How can a small protein grip a surface where acidic side chains lie among histidines, arginines and aromatic rings? Charged groups are costly to pull out of water without a partner, while rings offer surfaces to cover. This site on inorganic pyrophosphatase from Ruminococcus poses that problem to a 94-residue minibinder. All structures and effects here come from comparing computed models of the interface, not from measurement.

Target sequence: MTVRVTVDRPIGHIHHGHAYKVNYGYVQGVIGGDGHEQDAYILDSSIDFPVDSYVGEVIAVAVRDDDVENKWIVSNEKWTADEIYDKIGFIEKYFKTQIYLIENYPAHLL

Starting binder: QKKRFTSSDNIRRLLKFLLKKTGFSKEQLQKALQRAAQKNPNFGEGLSFVKFPKNISLEAIEYYLAPQEEEDEPFTEKEEAEAERFLDELMAAQ

The two are predicted to dock like this:
């Protein structure tokens, strides 16, 4: 599934006292589990700088055990679950987050 | 310049309200929330402006409440009324 992510927390942006190490934003046209637009992390090995938007595929879902919302991982590259966690752990380490590659995640739960 | 308002911002506002009203420490609040959720399976389902996280940990509370220079949005009257009811649910479970 190909999506456009609008970046509102680019690399270096500080939110809740933490600087984002990857570009982060929301998926246009998709409402997430909390009623707001679906949040997404952008993972791309060629992008270590702020961007305004990104077009890629949903490759994984980060699921917290708090039943509020999932986070999508959007990329044009192939990443393992462990590699994804290494990139988003700067925030996700504060939660009990599991990474599911999209091939192992039920499509109806997106 | 309109800032996107997110669930993490709403969770932060509610947690700050609860600390202010109760005088609890973050650890005391976490334990009180845990007790309320255990005693009442519908705890927090009356909130419309925020989906309150189940099983919130102390680490998550610390994340949401991390110091920041930006001011939090004040509650609307409706949001404040909902927060007051949530506080009543919390305290009734103690």
């Amino acid at each position: 599934m190909t999506v456009r992510v609008t970046v509102d927390r680019p690399i270096g942006h500080i939110h809740h006292g933490h600087a984002y190490k990857v570009n982060y934003g929301y998926v246009q046209g998709v409402i997430g589990g909390d009623g707001h637009e679906q949040d997404a992390y952008i993972l791309d090995s060629s992008i270590d700088f702020p961007v305004d938007s990104y077009v890629g595929e949903v490759i994984a879902v980060a699921v917290r055990d708090d039943d509020v919302e999932n986070k999508w991982i959007v990329s044009n590259e192939k990443w393992t679950a462990d590699e994804i966690y290494d990139k988003i752990g700067f925030i996700e380490k504060y939660f009990k987050t599991q990474i599911y590659l999209i091939e192992n995640y039920p499509a109806h739960l997106l | 310049q309109k800032k996107r308002f997110t669930s993490s911002d709403n969770i932060r506002r509610l947690l700050k309200f609860l600390l202010k009203k109760t005088g609890f420490s973050k650890e005391q609040l976490q334990k009180a929330l845990q007790r309320a959720a255990q005693k009442n399976p519908n705890f927090g389902e009356g909130l419309s402006f925020v989906k309150f996280p189940k099983n919130i940990s102390l680490e998550a509370i610390e994340y949401y409440l991390a110091p920041q220079e930006e001011e939090d949005e004040p509650f609307t009257e409706k949001e404040e009324a909902e927060a007051e009811r949530f506080l009543d649910e919390l305290m009734a479970a103690q």

Each variant is built on the template, the best design so far, and all mutations are in the binder.

What do K2P and F5L do together? In a binder loop, K2 has no lasting partner and F5 grazes target H36. The variant comes out far behind in the prediction, with no reliable placement on the target. These sparse contacts do not explain the loss.

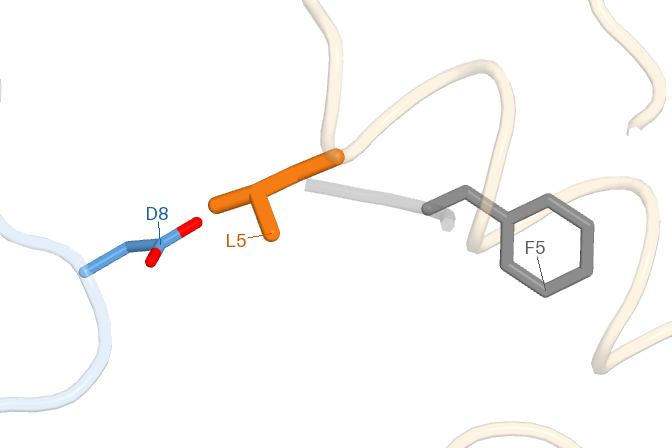
F5L near target D8, with the old side chain gray, the new one orange and target residues blue. Dashes in these pictures mark polar contacts in a single prediction; only those that persist from model to model count as bonds in the text.

How about P53D with A60L? Loop residue P53 rests on target D66 and V68, and A60, in helix 3, on target F95. The prediction puts this pair far behind, without a dependable pose. Charge repulsion at 53 or crowding at 60 could be responsible.

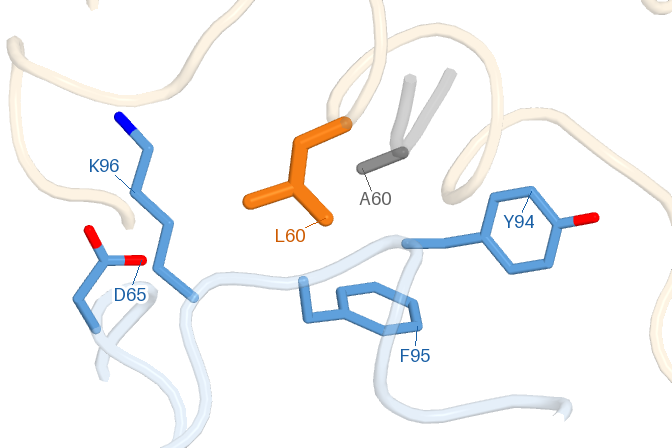
A60L, overlaid on the template's pose, near target D65, Y94, F95 and K96.

What follows from E59S, where the helix 3 glutamate only brushes target Y94? It comes out far behind, and the binder finds no convincing position. So light a contact offers no clear reason.

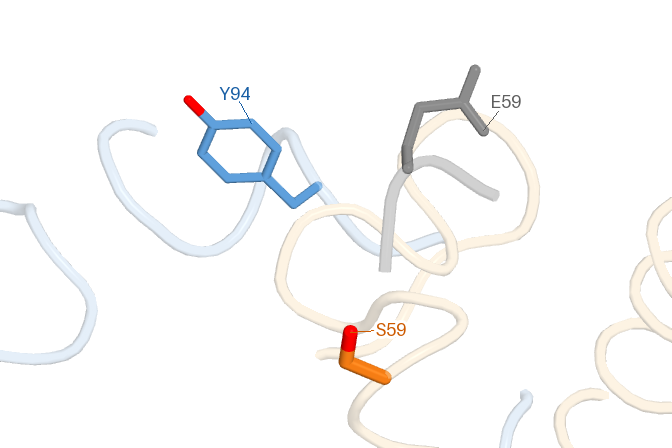
E59S, overlaid on the template's pose, beside target Y94.

Does A66G matter, given that this loop alanine lies against target H16? The variant comes out ahead in the prediction and becomes the template. Glycine just skims target H16 and G17, while binder residues 51 to 55 rearrange their contacts. A more flexible backbone may let the binder settle differently.

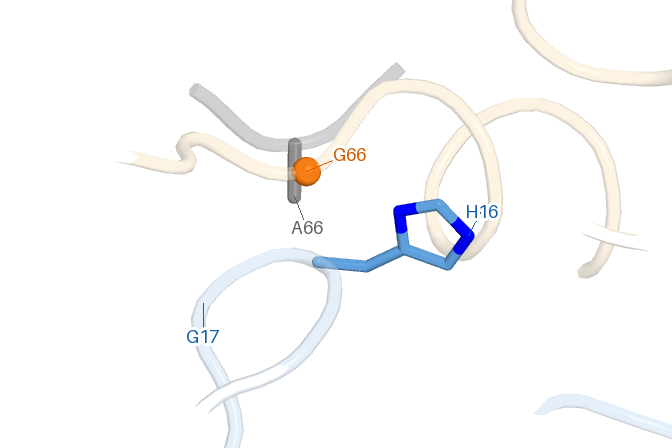
A66G beside target H16 and G17.

What does D9Y do in helix 1, where the aspartate hardly reaches target H15 and H16? The prediction is about level, so the template stays. Tyrosine lies against both histidines, but the added contact brings no evident benefit.

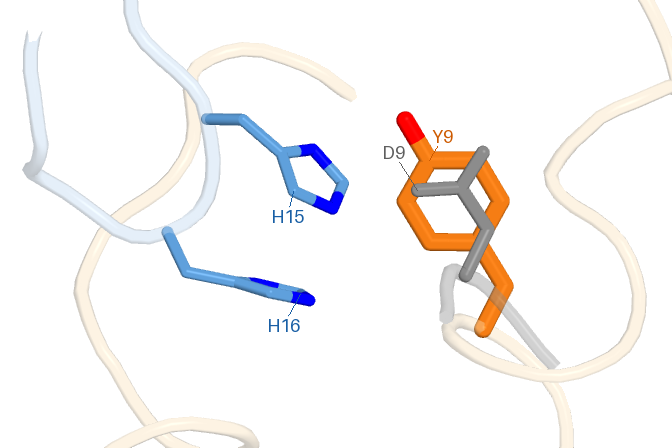
D9Y beside target H15 and H16.

And T6D, at a loop threonine hydrogen-bonded to target R9? It comes out roughly even and is set aside. Aspartate forms a salt bridge with the same arginine, perhaps exchanging one polar interaction for another of similar worth.

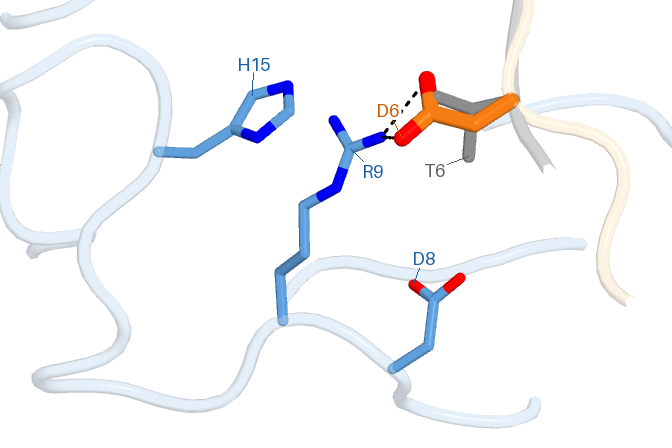
T6D near target D8, R9 and H15.

How does Q68D fare, replacing a loop glutamine that hydrogen-bonds to target H16? It comes out ahead and is kept. The aspartate has no steady partner, but binder K51 and K54 regain hydrogen bonds to the backbone of target D67 and D66, respectively. The benefit may therefore be indirect.

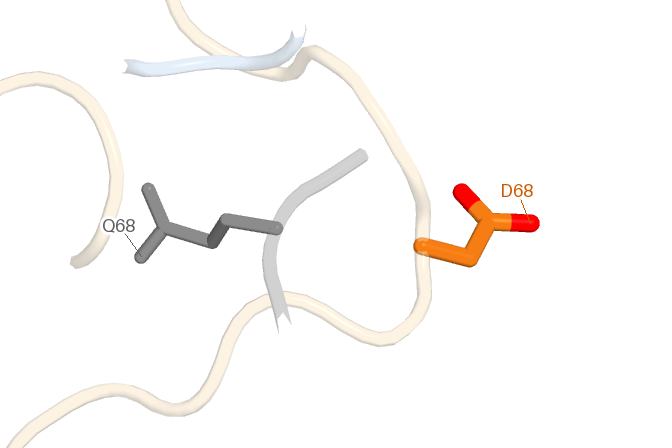
Q68D, with the old binder overlaid on the new pose and no target residue near enough to draw.

What happens when K51P accompanies E59S? Loop residue K51 bonds to the backbone of target D67 and touches target V68, while E59 grazes target Y94. The pair comes out ahead in the prediction, and both mutations enter the template. Proline sits against target D34 and V68, and serine lies on target Y94 and hydrogen-bonds to its backbone. Since E59S alone falls far behind on the starting binder, its effect apparently depends on the proline, the intervening mutations or both.

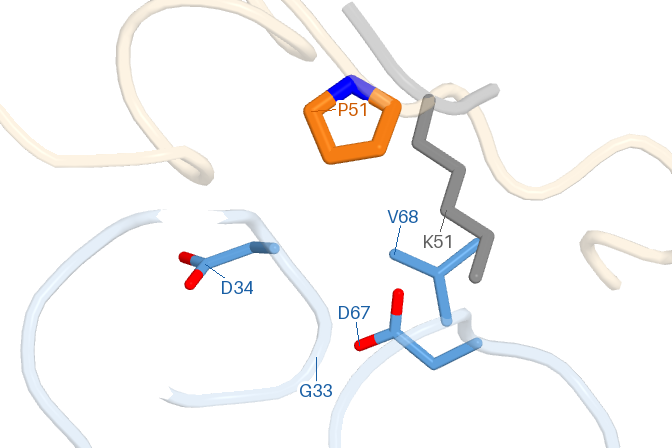
K51P near target G33, D34, D67 and V68.

What of F5I with Y64F? Binder F5 brushes target H36, and Y64, in helix 3, leans on target F95 and hydrogen-bonds to target D67. This variant comes out behind. Isoleucine keeps the faint contact, while phenylalanine keeps the ring packing but lacks the hydroxyl for the hydrogen bond, a plausible cost.

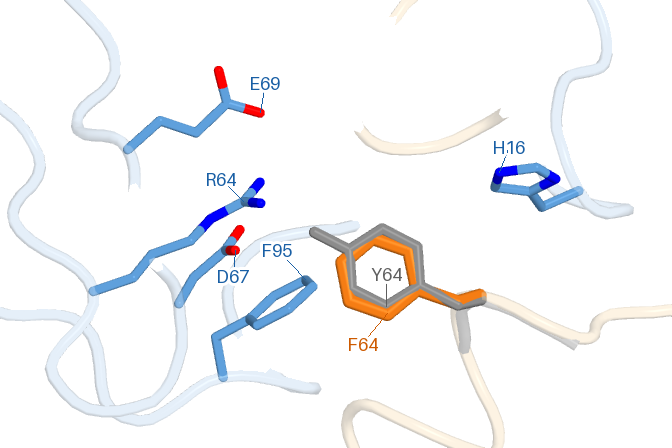
Y64F among target H16, R64, D67, E69 and F95.

And Y64F alone, at the same tyrosine between target D67 and F95? It too lands behind in the prediction. The ring still meets target F95 and only the bond to D67 disappears, suggesting that the hydroxyl matters and could account for the previous result.

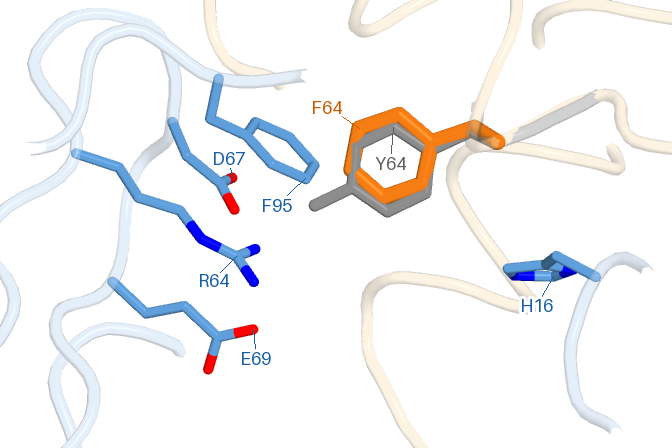
Y64F as a single mutation, near target R64, D67 and F95.

What comes of I11W, where the helix 1 isoleucine scarcely reaches target D67? The variant falls far behind, with no trustworthy pose. Tryptophan may be too bulky for this space beside the target's acidic loop.

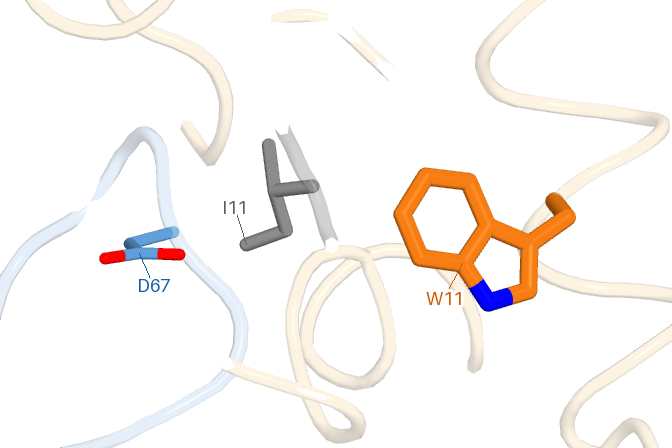
I11W, overlaid on the template's pose, near target D67.

How do S7R and S57N compare with the template? Helix 1 residue S7 touches and hydrogen-bonds to target D34, as loop residue S57 does with target D66. Together they come out far behind. Arginine lies along target D34, V68 and E69 without forming a salt bridge, and asparagine merely skims target Y94 and K96. Both serine bonds vanish, and either loss may be costly.

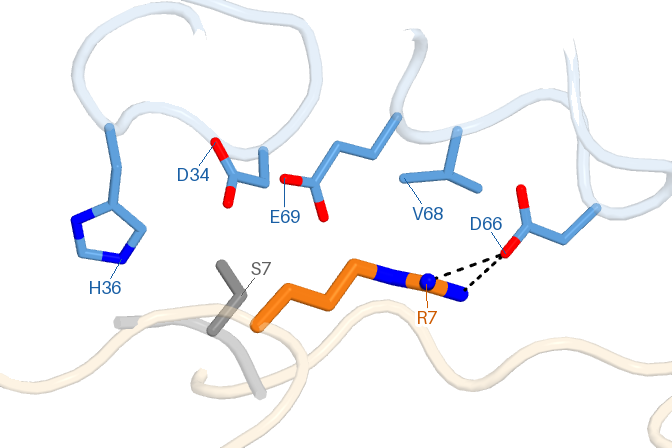
S7R among target D34, H36, D66, V68 and E69.

What about two threonines, S8T and Y64T? Helix 1 residue S8 hydrogen-bonds to target H15, and binder Y64 engages target D67 and F95. The prediction leaves this variant far behind. Binder T8 only grazes target H15, H16 and E69, and T64 only target H16. Losing both hydrogen bonds and the ring packing probably explains it, though the shares are unknown.

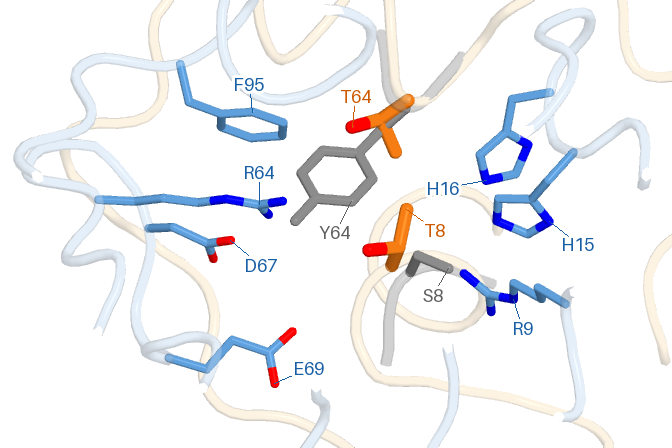
Y64T and S8T near target H15, H16, D67, E69 and F95.

Where do S8H and S59I lead? These serines bond to target H15 and to the backbone of target Y94, respectively. The pair comes out far behind. Histidine rests on target H15 and H16 and isoleucine on target Y94, but neither keeps its hydrogen bond. Packing seems a poor substitute, even with new bonds forming elsewhere.

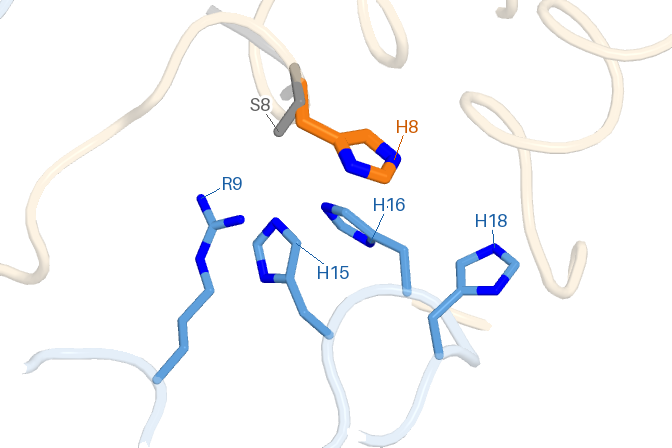
S8H near target R9, H15, H16 and H18.

What is the effect of R12S with Y64H? In helix 1, R12 lies against target H16, while binder Y64 meets target D67 and F95. The variant comes out behind in the prediction. Serine hardly reaches target H16, and histidine retains target F95 but not the bond to D67. Either shorter side chain could be responsible.

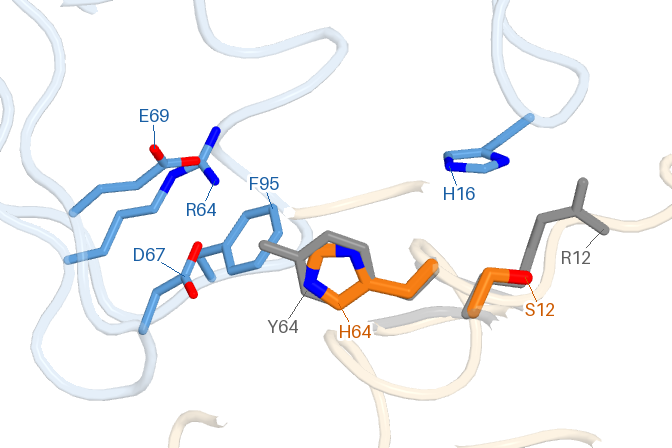
Y64H and R12S near target H16, R64, D67 and F95.

How does T6D behave alongside I11K? Binder T6 bonds to target R9, and I11 just brushes target D67. The combination comes out ahead and becomes the template. Aspartate forms a salt bridge with target R9, and lysine forms them with target D67 and E69. As T6D alone is level on an earlier template, the lysine is the likelier contributor, though it is not tested alone. Unlike tryptophan, it is slender, flexible and complementary in charge.

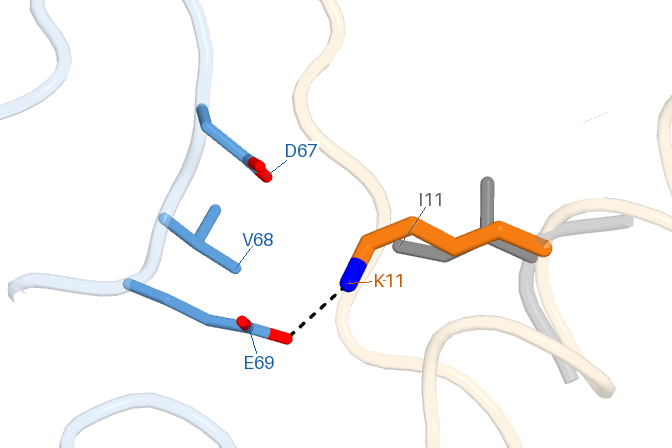
I11K beside target D67, V68 and E69.

What does S57Y do, where the loop serine sits on target D66 and hydrogen-bonds to it? It comes out far behind in the prediction, without a credible placement. A large ring probably cannot reproduce the serine's short-range bond.

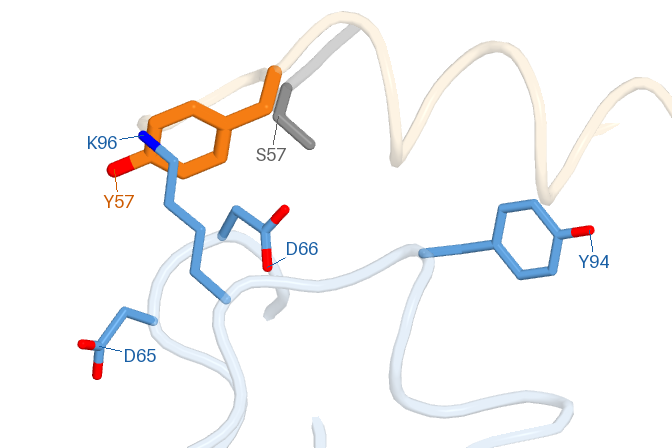
S57Y, overlaid on the template's pose, near target D65, D66, Y94 and K96.

The best design carries T6D, I11K, K51P, E59S, A66G and Q68D. It comes out far ahead of the start, with a confidently predicted interface.

Final binder: QKKRFDSSDNKRRLLKFLLKKTGFSKEQLQKALQRAAQKNPNFGEGLSFVPFPKNISLSAIEYYLGPDEEEDEPFTEKEEAEAERFLDELMAAQ

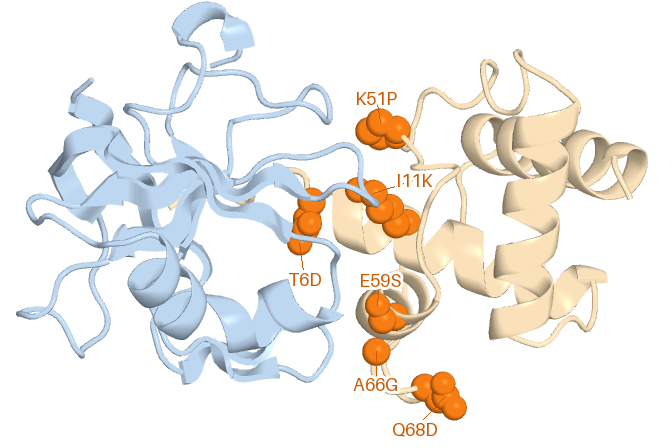
The final complex, with the target pale blue, the binder pale orange and mutated side chains as orange spheres.

For this target, the predictions favor matched charges: binder R4 against target D8 and D39, binder K11 against target D67 and E69, and, with less evidence of benefit, binder D6 against target R9. They favor small hydrogen-bonding serines at binder positions 7, 8 and 57, and at 59 in the later background, although most of that evidence comes from paired mutations.

Aromatic rings in helix 3 cover the target's nonpolar patch. Binder Y63, never varied, spans target H16, H18, I91, Y94 and F95. Binder position 64 does best as tyrosine, with its ring on target F95 and hydrogen bonds to target R64 and D67. In the binder's loops, the favored design has prolines at 51 and 53, glycine at 66 and aspartate at 68. The predictions argue against bulky rings at 11 and 57, against removing the hydroxyl at 64, and against trading short hydrogen bonds for larger side chains that merely touch.